Q: The target is an HTH TetR-type domain-containing protein from Actinomycetota, with this sequence: MGTEPGLRERKKQQTRQSIADTARALFAERGFDRVTVAEVARAANVSEATVFNYFPTKEDLVFSGLEAFETALVGAVRDRAPGESVAAAFGRFVAQPRGLLRTADPETVRELAGITRVITESPALLARERQIFDRYTRALAGLIAEETRARPDDVVPWVVANALIGVHRALLDYARRQVHAGRTGPGLARAVRARADRAIAALEQGLADLGAR

The starting design is a 64-residue minibinder: MSSSFADRLRELLDDGEISPEEHDLTYFFALFGGLSFDEDDDSDDPASRAFRSAYRKIRRRARR

Backbone model:
Amino acid sequence: MGTEPGLRERKKQQTRQSIADTARALFAERGFDRVTVAEVARAANVSEATVFNYFPTKEDLVFSGLEAFETALVGAVRDRAPGESVAAAFGRFVAQPRGLLRTADPETVRELAGITRVITESPALLARERQIFDRYTRALAGLIAEETRARPDDVVPWVVANALIGVHRALLDYARRQVHAGRTGPGLARAVRARADRAIAALEQGLADLGAR
Amino acid sequence: MSSSFADRLRELLDDGEISPEEHDLTYFFALFGGLSFDEDDDSDDPASRAFRSAYRKIRRRARR
């Protein structure tokens, strides 16, 4: 086991994150539409070609963690406790109180709200976010289909995945509205968890009869 | 740009205190995909572990 291969891989990831962080800072300052990839490249001290090697589209500069999040989401459901339903595991993953929302200082909260506003004010970024949620839906549907040994034409895994991702989208939308209205802290975290619990409970009630065999 | 969370998280990455994966997950959870992790929560999935690890390190540095 050599540290050299791990170090090289780590440095590549650090470069990728440097480009993403540089872009996010520029977007927060000037707005998404007013910053070009060429400007990001200059600010990150790389070529434009290098940026595109890491981020196929300009929108990907904002959503650089999406693959890691997908892996974590699928893993949380796949590795759920014996007896725990898919819906319960999913709800636990997306509804966990964010330590950041509970303990972040006001300056950090304002920083995060700023870039969130960049996203919600950009039609291009909202369109990309919808594509990301569709990607998560496909990954979750694939996992459900695999675990239930569903036939290739069975639509139930897709329906279940869409319902669960719909919960995630609703919670994100709720949290963003609260943050934009200046509401943060442990109260927000509790409100999000309560809403997640209600949504998951409703889905589990509706889905229990479908999967009871 | 003021402080702070992003700068502190990046410093941890540059100092080798967190992995690129931990950095990505923490930042992505903070901005787009997650709502938070309770640092007292003992959930064992990779995202929860990565977030808790990075967040504890940020907090230790901030207390100084």

How does it sit on the target?

A: It has no reliable placement, so no starting contacts can be assigned. All structures and effects on binding here are computed, and none has been measured. Each variant is compared with the parent, meaning the best design up to that point.

Q: What do D24T, L25W and F29V do in the binder's second helix?

A: They are predicted to be harmful, and the parent stays. The helix loses a negative charge, gains a bulky indole and trades a phenyl ring for a small branched group. Neither design docks convincingly, so contacts cannot explain the decline.

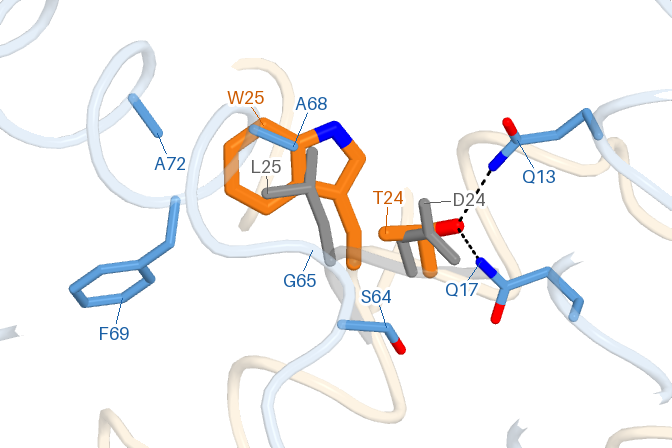
D24T and L25W near target Gly65, Ala68 and Phe69, with old side chains gray, new ones orange and target residues blue. Each close-up shows one of several predicted models, with close polar atoms joined by dashes; the text counts only contacts that most of the models share.

Q: What about F37L alone, in the loop after that helix?

A: Predicted binding is essentially unchanged, and the edit is not kept. Leucine preserves hydrophobic character without the ring, and the binder's position remains uncertain.

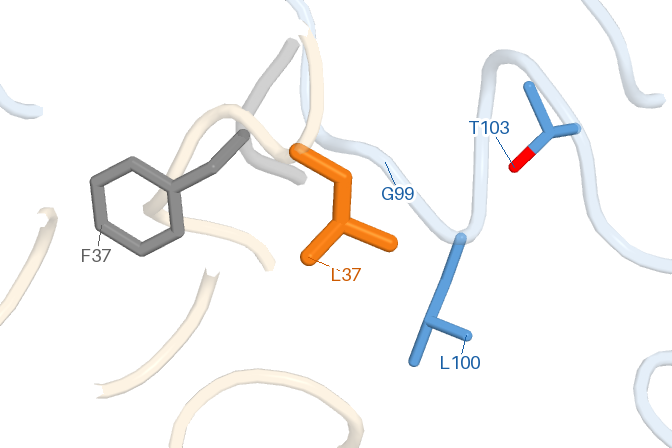
F37L near target Gly99, Leu100 and Thr103, with the old binder laid onto the new pose.

Q: And F37Y with D45F, in the same loop?

A: The pair is predicted to be harmless but offers no gain. Adding a hydroxyl at one site and replacing an acid with a ring at the other leaves the placement unresolved, and the parent stays.

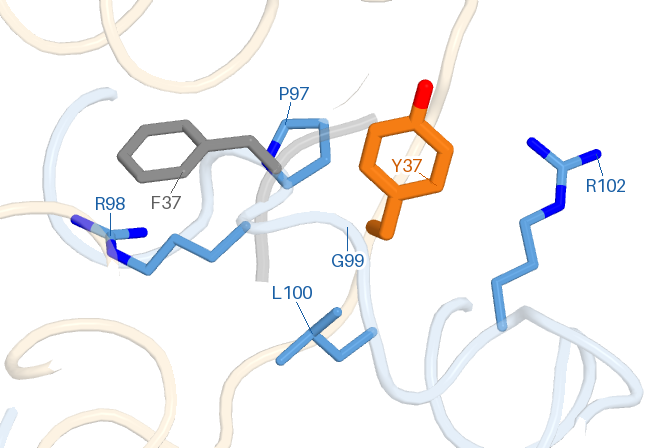
F37Y near target Pro97, Arg98 and Leu100, with the old binder laid onto the new pose.

Q: How do Y27R and F29L fare in the second helix?

A: Computed binding stays about level, so neither is adopted. The aromatic rings give way to a positive charge and an aliphatic side chain, with no dependable interface before or after.

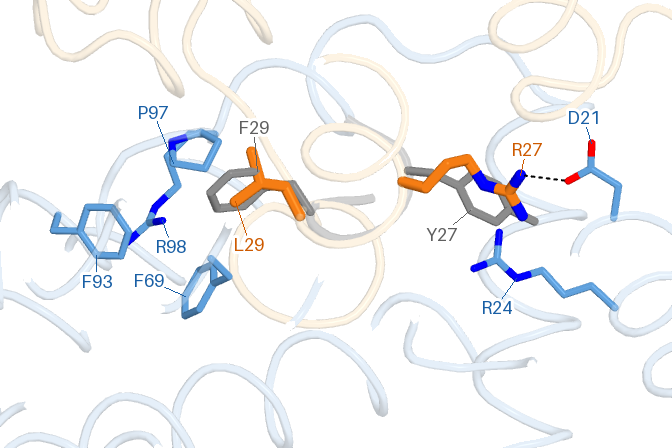
Y27R and F29L with target Asp21, Arg24, Phe69 and Phe93.

Q: What about R10N in the first helix with A30M in the second?

A: Predicted affinity hardly moves, and the starting design remains the parent. A shorter, neutral side chain at binder position 10 and a longer, hydrophobic one at 30 still yield no clear docking.

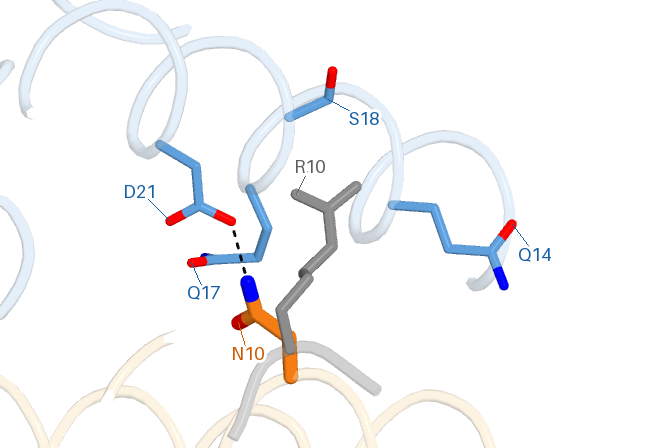
R10N with target Gln14, Gln17, Ser18 and Asp21.

Q: What happens with L13F, F32Y and F37L together?

A: Predicted binding is greatly improved, and this variant becomes the parent. The binder now has a defined pose. Its Tyr32, on the second helix, lies against target Leu66, Phe69, Glu129, Phe133 and Leu172 and hydrogen-bonds to Glu129. Tyrosine plausibly suits this site by offering a ring to the hydrophobic residues and a hydroxyl to the acid.

On the first helix, binder Phe13 rests against target Gln13 and Gln14, while binder Leu37 grazes the target loop from Pro97 to Gly99. F37L did little alone, which points toward the other edits or the combination, but their shares cannot be separated.

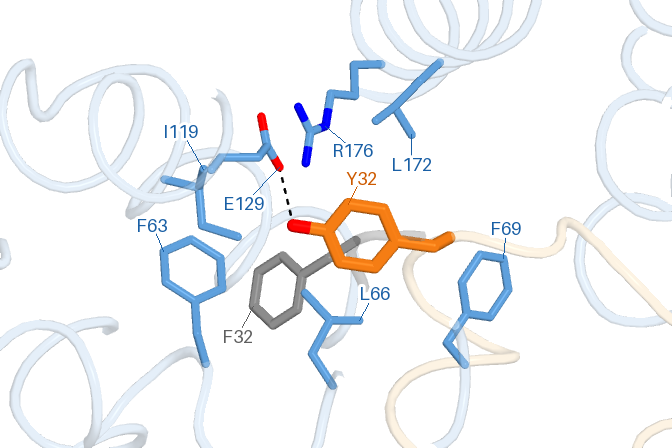
F32Y among target Leu66, Phe69, Glu129 and Leu172.

Q: From there, what do S4Q, Y32F and L35M do?

A: Computed binding goes down sharply, and the pose becomes uncertain. In the parent, which stays, binder Ser4 brushes target Glu111, and binder Leu35 shares a backbone hydrogen bond with target Gly99. Y32F removes the hydroxyl that can bond to target Glu129. That is a likely cost, though the other edits may contribute.

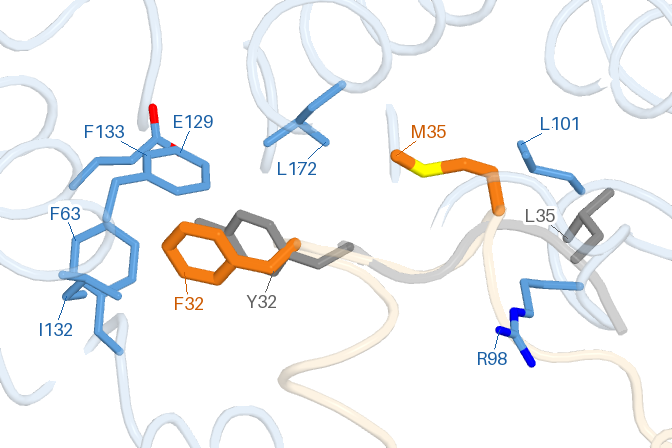
Y32F and L35M with target Arg98, Leu101, Glu129 and Phe133.

Q: And Y32K with the loop edits L37N and D40W?

A: This is expected to be a much weaker binder, with no settled placement, and it is dropped. Lysine could in principle pair with target Glu129, but it probably replaces a ring poorly among hydrophobic neighbors. Binder Leu37 has only light contacts in the parent and Asp40 no consistent ones, although that does not clear their edits.

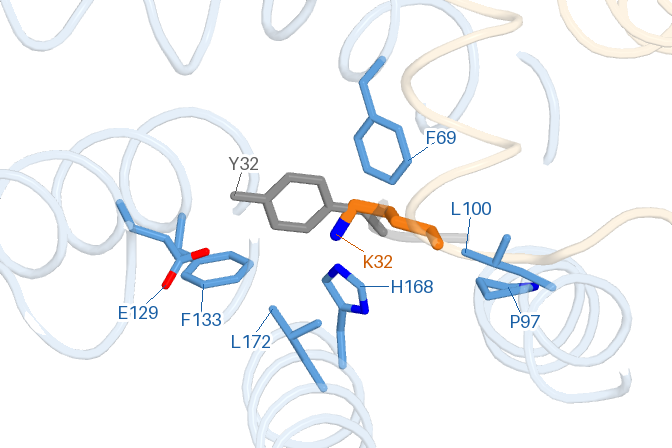
Y32K with target Phe69, Glu129, Phe133 and Leu172.

Q: What about D24T and L25Q, plus F51L in the third helix?

A: Predicted affinity decreases steeply, so the parent stays. There, binder Asp24 forms a salt bridge with target Arg16 and lies against Gly65. Binder Leu25 meets target Ala68, and binder Phe51 skims target Leu100. Giving up both a charge pair and a hydrophobic contact may be why the variant has no reliable pose.

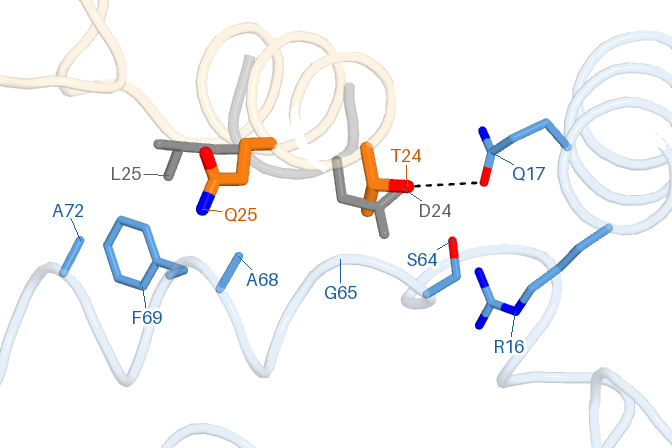
D24T and L25Q near target Arg16, Gly65 and Ala68.

Q: How do F5L, L25T and L35I compare?

A: Predicted binding is reduced and the edits are discarded, though the binder still docks. Leucine at binder position 5 keeps a backbone hydrogen bond to target Glu111 but loses the ring's packing against target Thr108 and Leu112. Binder Thr25 still meets target Ala68. Binder Ile35 only grazes target Arg98 and Gly99, without the backbone bond to Gly99.

Other contacts shift too: binder Phe28 gains target Phe69, for example, while binder Tyr32 loses target Leu66. The losses appear to outweigh the gains.

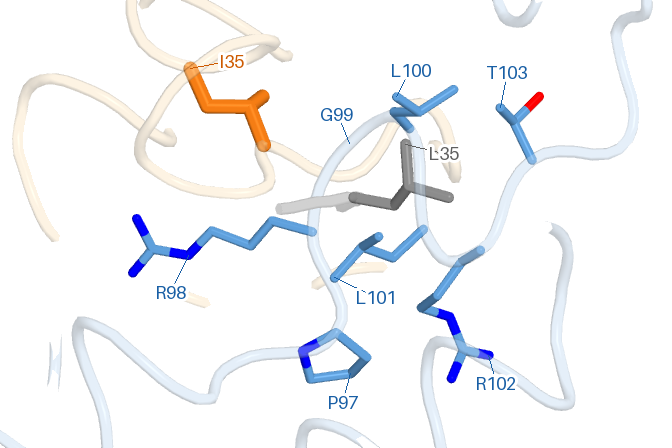
L35I beside the target loop from Pro97 to Thr103.

Q: What does Y32H do alone?

A: It is predicted to be very harmful, so tyrosine stays. This edit by itself leaves the binder without a trustworthy pose. Histidine is aromatic and can form hydrogen bonds, but it is smaller and more polar, and may be unable to fill the space by target Phe69 and Phe133 while reaching Glu129.

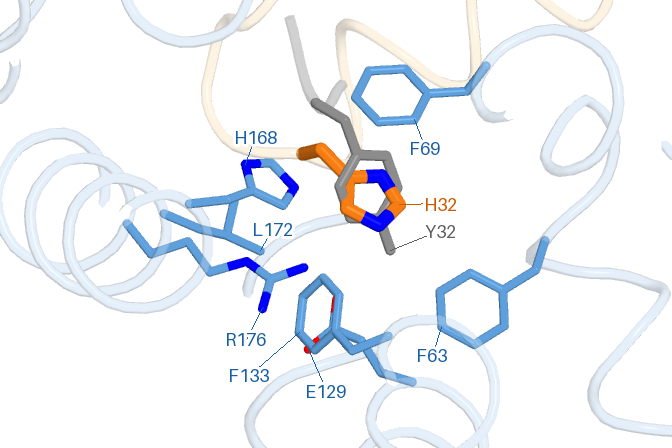
Y32H among target Phe69, Glu129, Phe133 and His168.

Q: What about F29Y and A30H, neighbors on the second helix?

A: Computed binding goes far down, the docking becomes unclear, and neither is kept. In the parent, binder Phe29 sits against target Phe69 and Phe93, and binder Ala30 against target Leu100 and Leu112. Both edits add size and polarity at hydrophobic contacts, so either could be responsible.

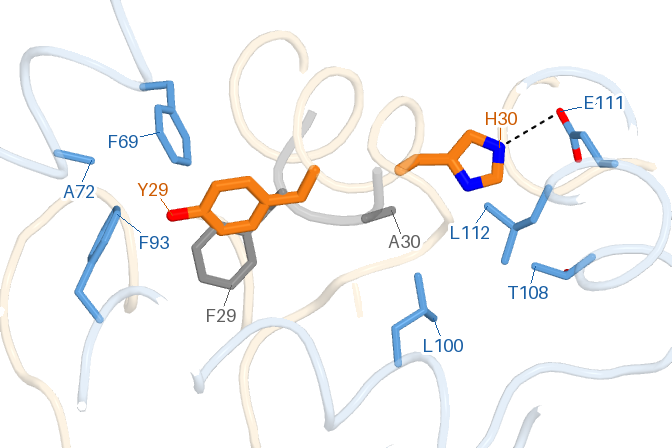
F29Y and A30H with target Phe69, Phe93, Leu100 and Leu112.

Q: And D24E by itself?

A: Predicted binding is greatly reduced, and aspartate is retained. Glutamate has the same charge and just one more methylene, yet the pose is no longer dependable. The salt bridge to target Arg16 and the close approach to Gly65 seem to need the shorter side chain.

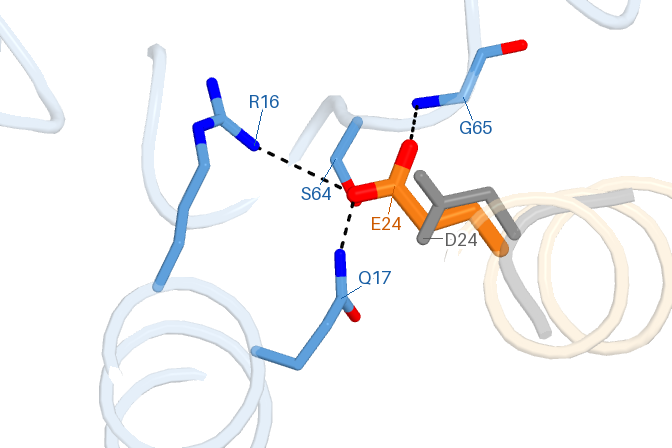
D24E near target Arg16, Gln17, Ser64 and Gly65.

Q: What comes of F28V with Y55F?

A: A much weaker binder is expected, with no clear placement, so the parent stays. Binder Phe28, on the second helix, covers the target stretch from Phe63 to Leu66, and binder Tyr55, on the third, contacts target Leu100. Valine probably cannot span that stretch and is less favorable in a helix, though the hydroxyl at binder position 55 is lost at the same time.

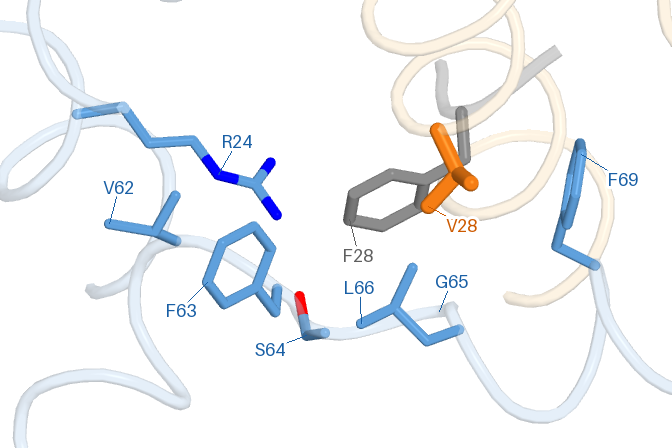
F28V with target Phe63, Ser64, Gly65 and Leu66.

Q: And F28W with Y55L?

A: This pair is predicted to be helpful, and both enter the parent. Binder Trp28 keeps contact with target Phe63, Gly65 and Leu66, reaches Phe69, and hydrogen-bonds to the Ser64 backbone. Its indole supplies a broader face and an NH donor, which may explain the gain, although the edit is not isolated. Binder Leu55 preserves the contact with target Leu100.

Elsewhere, binder Ser48 gains a hydrogen bond to target Gln96, and binder Phe51 meets target Arg98. Binder Ala30 loses target Leu112, and binder Tyr32 loses its packing with target Glu129 but keeps the hydrogen bond.

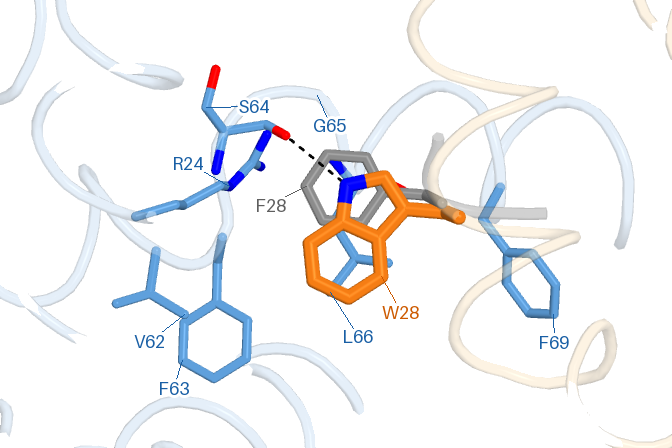
F28W with target Phe63, Ser64, Gly65, Leu66 and Phe69.

Q: What do F5K, E21T and Y32E do?

A: Predicted affinity decreases greatly, and the variant, which cannot be placed reliably, is set aside. Y32E swaps the ring for an acid that could repel target Glu129. F5K puts a charge where the binder's phenyl ring meets target Leu100 and Thr108. Binder Glu21, early in the second helix, only brushes target Ala68, so its edit may matter less.

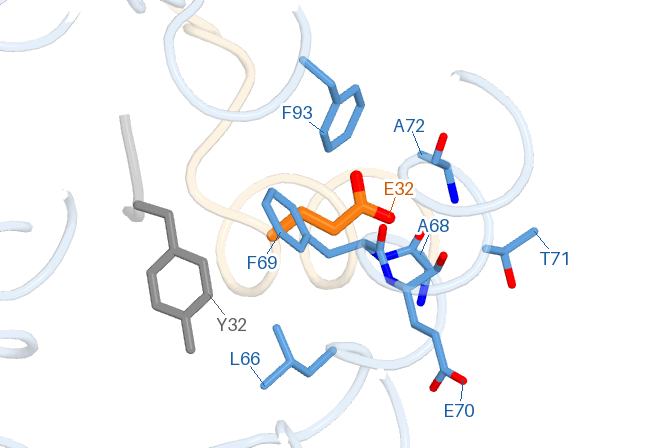
Y32E near target Leu66, Phe69 and Phe93, with the variant laid onto the earlier design's pose.

Q: What about G33Q, in the second helix?

A: Computed binding goes up substantially, and the edit is carried forward. Glycine makes only glancing contact with target Arg98. Binder Gln33 lies against target Phe69 and Arg98 and hydrogen-bonds to both Arg98 and the Phe93 backbone. It appears to fill unused space with an amide that finds polar partners, and replacing glycine may also steady the helix.

Binder Ala30 regains target Leu112, binder Ser36 reaches target Leu188, and binder Leu37 meets target Ala95, while binder Phe5 loses target Leu100.

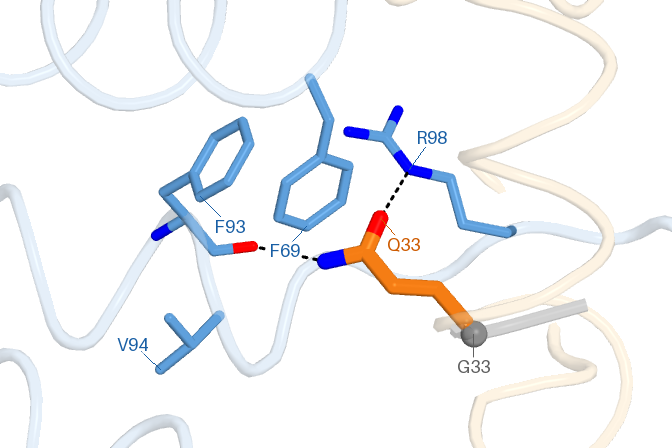
G33Q with target Phe69, Phe93, Val94 and Arg98.

Q: How do W28V and Y32W fare?

A: They are predicted to be strongly harmful and are not kept, with the docking again uncertain. Valine gives up the indole's broad contact and its bond to the target Ser64 backbone. Tryptophan at binder position 32 may be too bulky, or misplace its donor relative to target Glu129. Either could account for the drop.

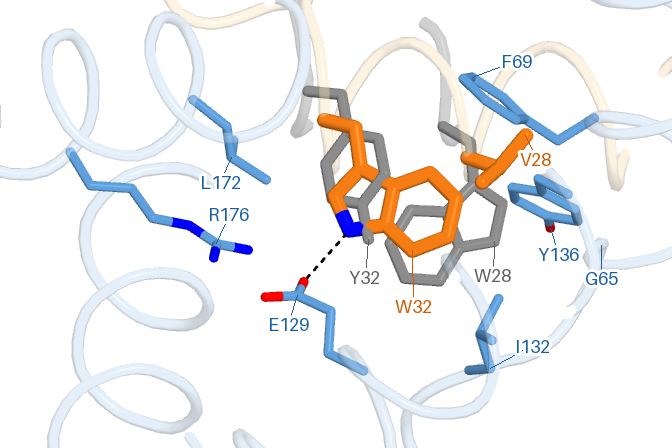
Y32W and W28V with target Gly65, Phe69, Glu129 and Leu172.

Q: Which design comes out best overall?

A: The one carrying L13F, F28W, F32Y, G33Q, F37L and Y55L. It has a well-defined modeled interface and is expected to be a far stronger binder than the starting design.

Its sequence is: MSSSFADRLRELFDDGEISPEEHDLTYWFALYQGLSLDEDDDSDDPASRAFRSALRKIRRRARR

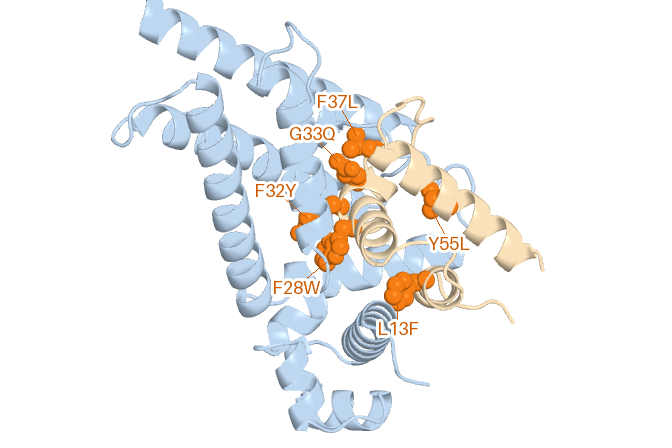
The whole final complex, with the target pale blue, the binder pale orange and side chains that differ from the start as orange spheres.

Q: So what does this target want from a binder?

A: The predictions favor an interface built on the binder's second helix, with Trp28, Phe29, Tyr32 and Gln33 gathered around target Phe69. The recurring pattern is a side chain that both packs and hydrogen-bonds: tyrosine at 32 with target Glu129, glutamine at 33 with target Arg98 and the Phe93 backbone, and tryptophan at 28 with the target Ser64 backbone. They also favor a short acid at binder position 24, facing target Arg16. Single edits support the choices at 24, 32 and 33, while the case for 28 rests on paired edits.

Around this core, the final model places binder Phe5, Ala30, Leu31 and Leu35 against target Leu112, suggesting that these should stay hydrophobic. Binder Phe13 rests by target Gln13 and Gln14, and binder Leu55 by target Leu100. In the binder's loop, Leu37 shares a backbone hydrogen bond with target Arg98, and Glu39, Asp40 and Asp41 pair with target Arg193, Arg102 and Arg98, respectively.

The predictions argue against replacing binder Tyr32 or lengthening Asp24, even with similar chemistry. More tentatively, since those edits come in groups, they disfavor valine at binder position 28, added polar bulk at 29 and 30, and losing the ring at 5.